User: What surface does this minibinder cover on its target, a histone from a Candidatus Aenigmatarchaeota archaeon?

Target: MSLPLKTVERILREAGAVRVSRSASQELAAFLERFVSKLSKEAFEIAEHSGRKTVTDSDILLARKRLQKI

Starting binder: MSEKERIVSTILDVLVLAFESYLKENIGSPTRTKLLLLKAFKVQTEKVIKKNNVKSKEHLADLKFMKEKYEEYKKAVEAKEAS

Modelled complex:
């Protein structure tokens, strides 16, 4: 259970969806799982190259820049 | 910078990156559902900026970018629906 479905539904309602379809919630949850996996992999590689075991905010910023270049 | 400020800044960086990543995956086949998901990232960014009184020029520029790209995507959805 990676993401609470109620949290995903709340996010879509805040974006203006009066009714939140199951397919929209599932699509957002699936995307977030793929995205977080990809971002985490990049951030850990950056931390590892710096000799660290802990991901920092600067690692996430550099991971963002790497992913944006594609 | 406080721990809270670092966390908020990281959240904003992740939100704009998620927006960009989703847009790139879906630029060629615009739909109302995809438009809603792009809006969700934009609205959450607006909420975080407002709640935490964020003044960073970089984060505010990221939000402006998201607003512009959201409007472009919305027009693409509307054009597809009209055809």
């Amino acid at each position: 259970m990676s993401l609470p479905l109620k949290t995903v539904e709340r996010i879509l309602r805040e974006a203006g969806a009066v009714r939140v379809s199951r397919s929209a919630s599932q699509e957002l949850a699936a995307f977030l799982e793929r995205f977080v996996s990809k971002l985490s992999k990049e951030a850990f590689e950056i931390a590892e190259h710096s000799g660290r075991k802990t991901v920092t905010d600067s690692d996430i910023l550099l991971a963002r820049k790497r992913l944006q270049k594609i | 910078m406080s721990e809270k400020e670092r966390i908020v800044s990281t959240i904003l960086d992740v939100l704009v990156l998620a927006f960009e990543s989703y847009l790139k995956e879906n630029i060629g086949s615009p739909t109302r559902t995809k438009l809603l998901l792009l809006k969700a990232f934009k609205v959450q960014t607006e909420k975080v900026i407002k709640k935490n009184n964020v003044k960073s020029k970089e984060h505010l520029a990221d939000l402006k970018f998201m607003k512009e790209k959201y409007e472009e995507y919305k027009k693409a959805v509307e054009a597809k629906e009209a055809s």

Reply: It covers a mostly helical, hydrophobic face running from target L12 and A15 across L28, F31 and F35 to I60 and L67, bordered by charged residues including E14, E27, R34 and R64. The binder's first two helices supply most of the contact. The structures and binding effects here are all computed, and none of these binders has been made or assayed.

User: What does the binder mutation E25D do?

Reply: This candidate is predicted to bind more weakly. E25, on helix 1, lies against target F31 and forms a salt bridge with R34. The shorter aspartate yields no reliable model of the complex, so the cause is uncertain. The parent sequence, meaning the best design so far, stays as it is.

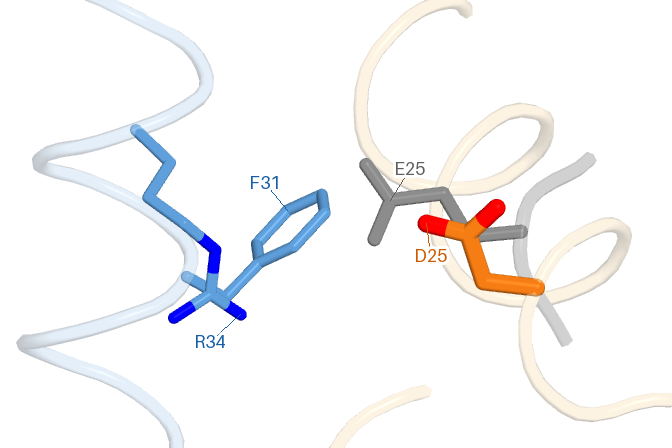
E25D is shown with the old side chain in gray, the new one in orange, and target F31 and R34 in blue. Throughout, dashed lines are the polar contacts of just the one model drawn; the text goes by what most predictions agree on, which may be fewer bonds.

User: What about L37I, on helix 2?

Reply: L37I is expected to help, and it joins the parent sequence. Leucine touches target L12, E27 and L28, while isoleucine keeps E27 and L28. The contacts alone do not explain the gain, though branching closer to the backbone may fit this spot more neatly.

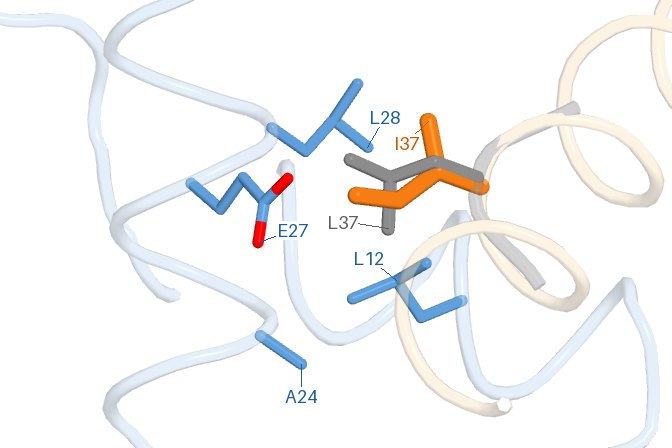
L37I is shown with target L12, A24, E27 and L28.

User: And I37W at the same position?

Reply: It is predicted to bind far worse, so I37 stays. Isoleucine rests against target E27 and L28, whereas the tryptophan candidate cannot be placed with confidence. The site probably has room for leucine or isoleucine but not a double ring.

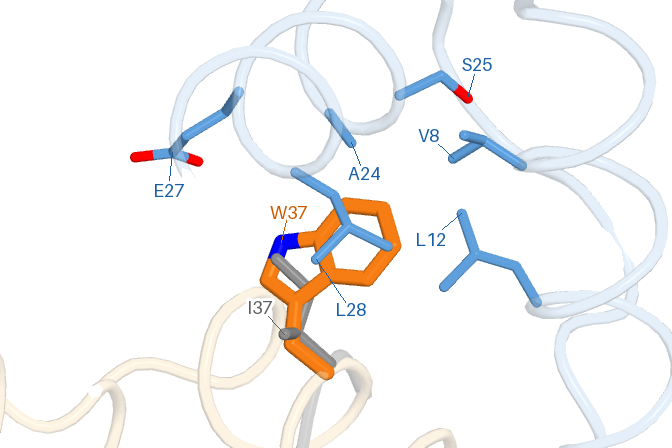
I37W is shown among target V8, L12, A24, S25, E27 and L28.

User: How does Y22A fare?

Reply: The calculation strongly disfavors it. Y22, on helix 1, hydrogen bonds to target E27 and lays its ring against F31. Alanine can do neither, and no dependable binding arrangement emerges. Tyrosine seems to suit this boundary between polar and hydrophobic surface, and it is kept.

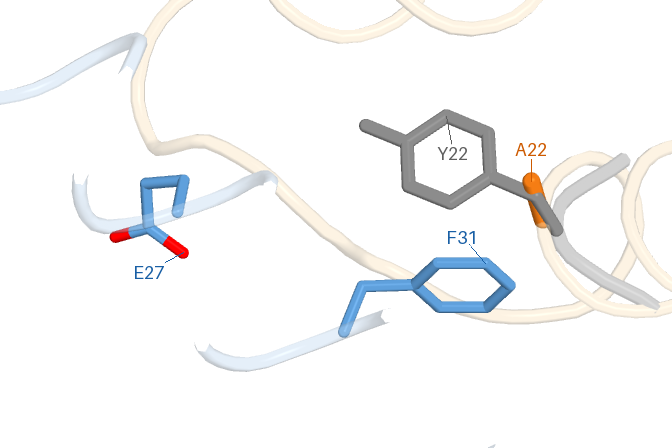
Y22A is shown beside target E27 and F31.

User: What happens with V43Y?

Reply: Predicted binding is about the same, and the parent sequence keeps valine. V43, on helix 2, touches target A15, and tyrosine reaches E14 as well. This position appears to have space for a ring without rewarding it.

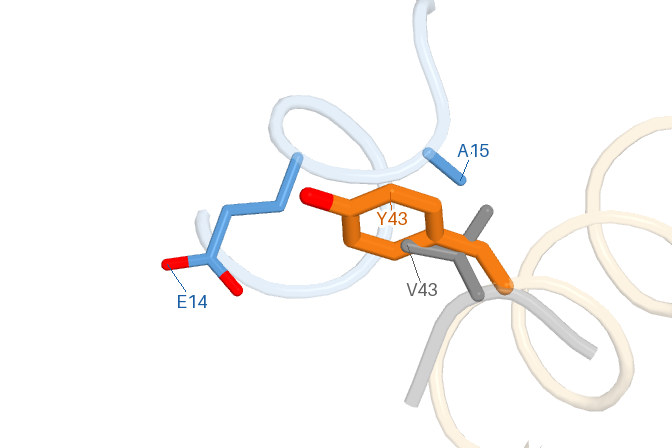
V43Y is shown with target E14 and A15.

User: And V14I, on helix 1?

Reply: It is expected neither to help nor to hurt, so V14 remains. Valine already meets target F35 and L39, and isoleucine extends to I60 too. Either branched side chain seems adequate for this hydrophobic patch.

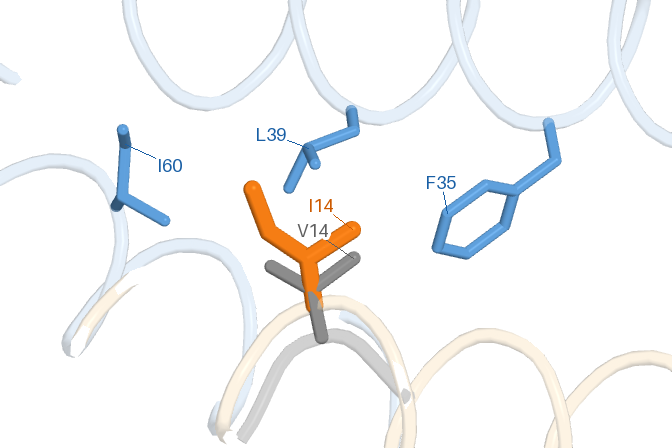
V14I is shown with target F35, L39 and I60.

User: What does T10V do?

Reply: The calculation has no real preference, and T10 stays. Threonine sits against target I60 from helix 1, while the similarly shaped valine contacts both I60 and D57. The threonine hydroxyl apparently contributes little.

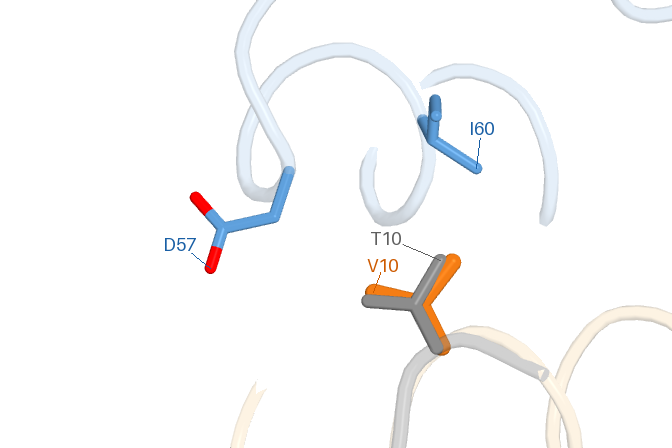
T10V is shown near target D57 and I60.

User: How about A40F?

Reply: This mutation is expected to hurt badly and is left out. A40, on helix 2, only grazes target I11, L12 and A15, and phenylalanine gives no trustworthy complex. Light contact need not mean spare room: alanine may be what lets the helices approach closely.

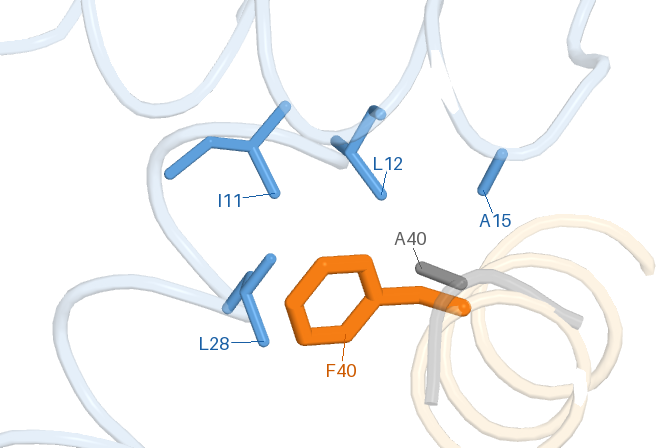
A40F is shown with target I11, L12, A15 and L28.

User: What comes of E20S?

Reply: Predicted binding is essentially unchanged, and E20 is retained. This helix 1 glutamate hydrogen bonds to target Q68, while serine makes no lasting contact. The bond may be worth little because water can satisfy the same groups.

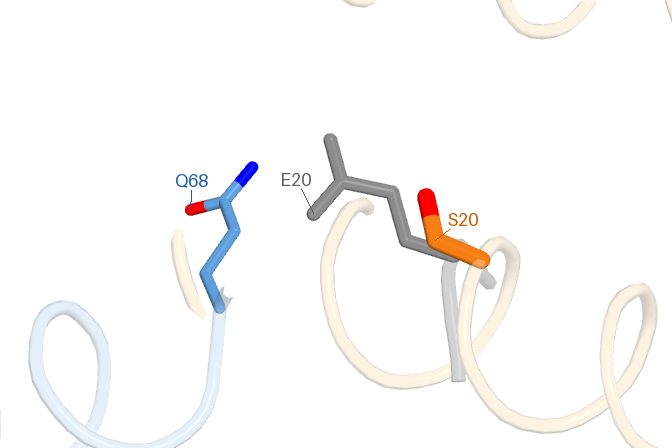
E20S is shown beside target Q68.

User: And D13N?

Reply: This candidate is predicted to bind more tightly and becomes the parent sequence. D13, on helix 1, lies against target R64 and forms a salt bridge with it. Asparagine stays in contact but makes a hydrogen bond instead. Meanwhile, binder E20 replaces binder L17 in resting against target Q68. A neutral amide may cost less to bury, especially as binder D62 already offers the arginine a countercharge.

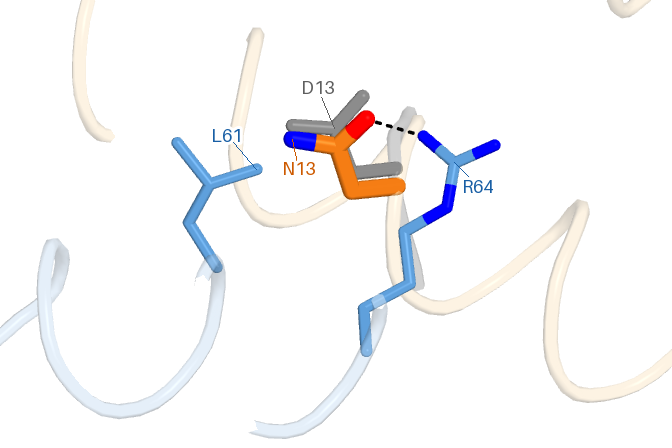
D13N is shown with target L61 and R64.

User: What is the effect of F41H?

Reply: It is predicted to bind worse, so F41 stays. From helix 2, phenylalanine contacts target L28, F31 and L32, while histidine keeps only F31. Elsewhere, binder A18 gains contact with target F31, and binder K47 comes near the similarly charged target R10. The smaller, more polar ring probably covers these leucines poorly.

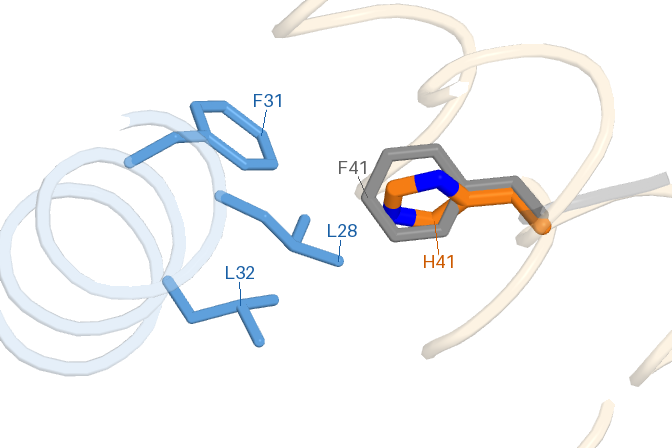
F41H is shown with target L28, F31 and L32.

User: And F41T?

Reply: Binding is predicted to be far weaker, and the mutation is dropped. Threonine holds none of phenylalanine's contacts with target L28, F31 and L32, although binder A18 again picks up F31. Together with histidine, this suggests that the penalty grows as hydrophobic coverage from position 41 shrinks.

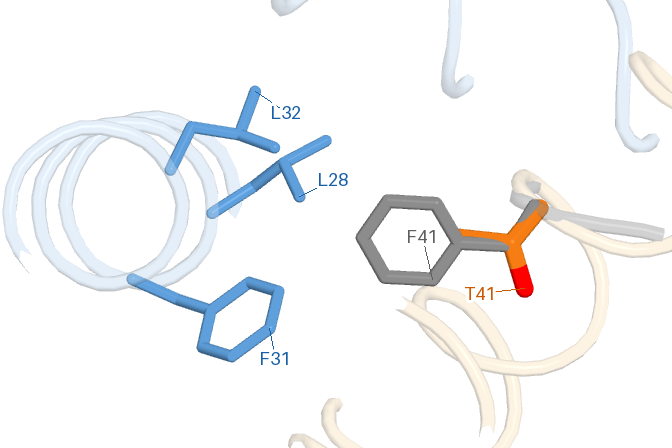
F41T is shown with target L28, F31 and L32.

User: How does V16A compare?

Reply: The calculation favors it, and it is carried forward. Valine and alanine both just brush target R64 from helix 1, but with alanine, binder E20 gains a salt bridge to that arginine. A smaller neighbor may give R64 room to settle, though the new bridge need not be the cause of the gain.

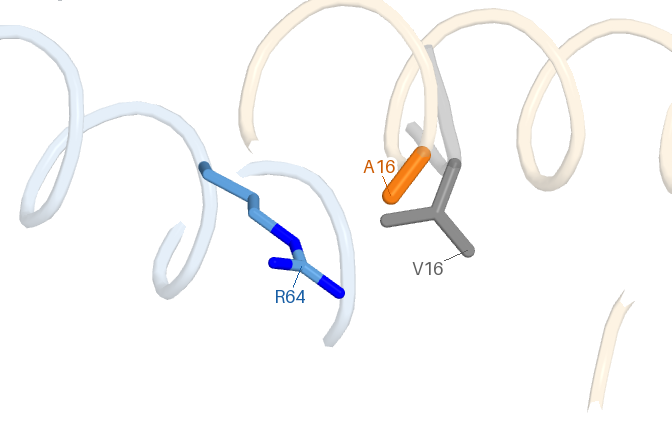
V16A is shown next to target R64.

User: What about E25G?

Reply: It is predicted to bind about equally well, so the parent sequence keeps E25. Glycine gives up the contact with target F31 and the salt bridge to R34, which suggests that both are dispensable. Their loss therefore cannot readily explain E25D, which may reflect something particular to aspartate or to the earlier parent sequence.

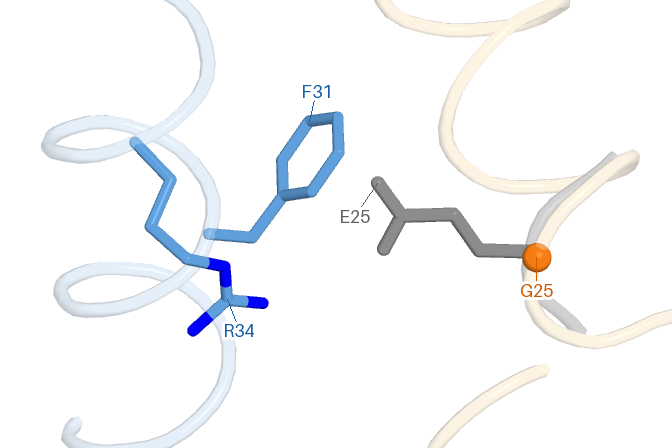
E25G is shown with target F31 and R34.

User: And E20N?

Reply: No appreciable change in binding is expected, and E20 stays. Asparagine keeps the contact and hydrogen bond with target Q68 but loses the salt bridge to R64, while binder L17 regains contact with Q68. As with serine, the position seems tolerant, which casts doubt on that bridge as the explanation for V16A.

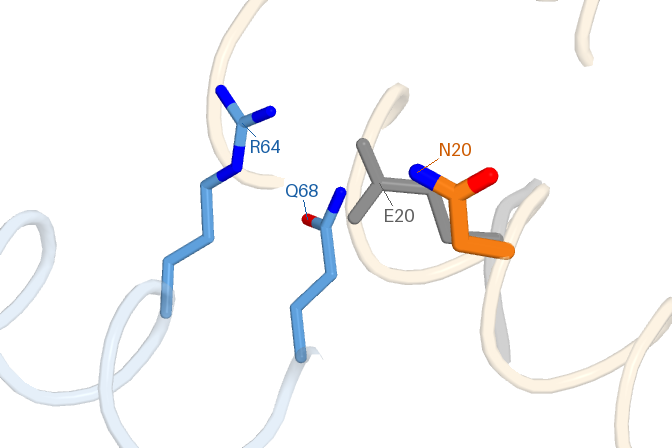
E20N is shown with target R64 and Q68.

User: What does L36F do?

Reply: L36F is expected to hurt and is not adopted. Leucine, on helix 2, nestles against target L12, A15 and the loop residue A17. Phenylalanine keeps these and adds G16, so lost contact is not the reason. A rigid, flat ring may fit less well where the target's helix turns into a loop.

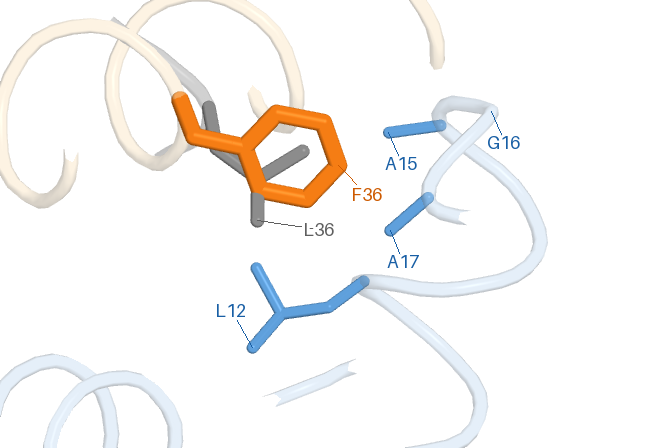
L36F is shown with target L12, A15, G16 and A17.

User: How does A16Y fare?

Reply: It is predicted to bind much more weakly, so A16 remains. Alanine hardly reaches target R64, whereas tyrosine lies directly against it. Binder E20 loses its salt bridge to R64, and binder K24 gains a hydrogen bond to the backbone of target Q68. The order of alanine, then valine, then tyrosine suggests that bulk here crowds the arginine.

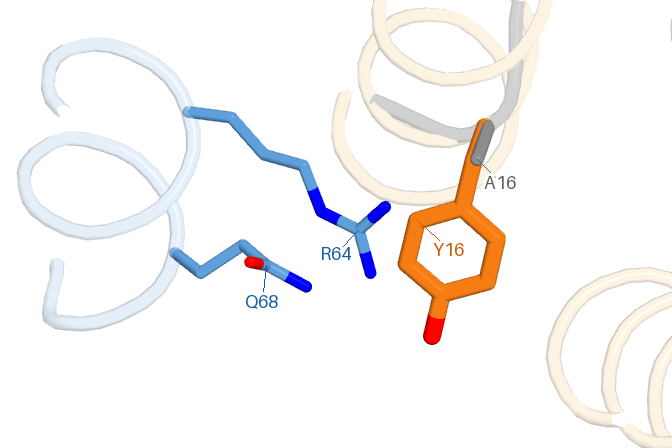
A16Y is shown with target R64 and Q68.

User: What happens with A18W?

Reply: This candidate is heavily disfavored by the calculation, and A18 is kept. The alanine, on helix 1, sits against target F35, and with tryptophan the binder finds no convincing placement. The large ring probably cannot fit so close to the target's aromatic surface.

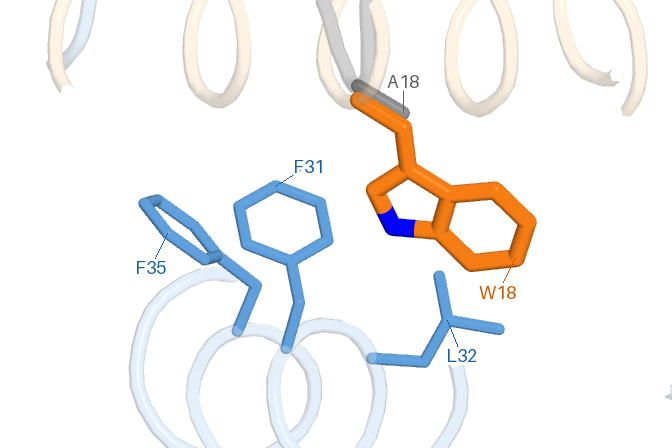
A18W is shown with target F31, L32 and F35.

User: And D62N, on helix 3?

Reply: It is predicted to bind far worse, so D62 stays. Aspartate forms a salt bridge with target R64, which asparagine scarcely contacts. The charge seems important here, although the same substitution is favored at binder position 13. Acidic residues facing the same arginine can play quite different roles.

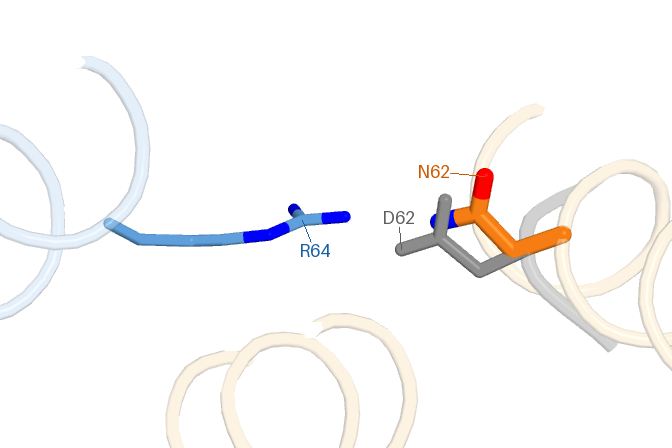
D62N is shown beside target R64.

User: Which design comes out best overall?

Reply: The candidate carrying D13N/V16A/L37I, which has a confidently modelled interface and is predicted to bind far better than the start.

Final binder: MSEKERIVSTILNVLALAFESYLKENIGSPTRTKLLILKAFKVQTEKVIKKNNVKSKEHLADLKFMKEKYEEYKKAVEAKEAS

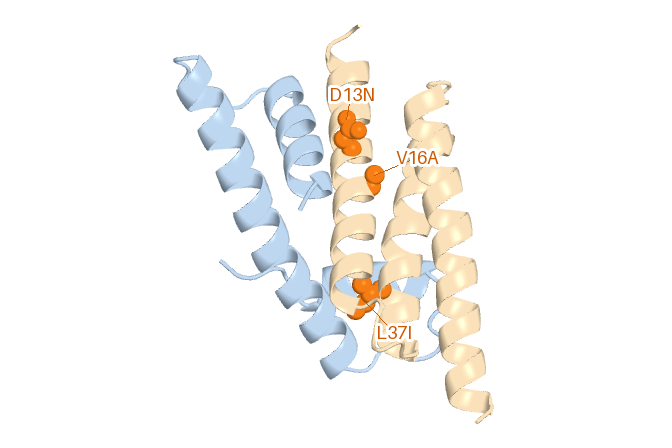
The whole final complex is shown with the target in pale blue, the binder in pale orange, and the D13N/V16A/L37I side chains as orange spheres.

User: So what does this target want from a binder?

Reply: The predictions favor closely fitted hydrophobic side chains over the center of the site. On the binder, that means phenylalanine at 41 against target L28, F31 and L32, tyrosine at 22 spanning target E27 and F31, isoleucine at 37 and leucine at 36. Binder V14 and L17 cover target F35 in the model, though no mutation probes L17. Around target R64, the favored binder arrangement is a negative charge at 62, a neutral amide at 13 and a small side chain at 16.

The calculation disfavors large rings at binder positions 16, 18 and 40, where alanine does better, and aromatic replacements at 36 and 37. It also argues against shrinking Y22 or F41, neutralizing D62 or placing aspartate at 25. Binder positions 10, 14, 20 and 43 tolerate the mutations tried, as 25 tolerates glycine, so an added contact alone is a poor reason to expect tighter binding.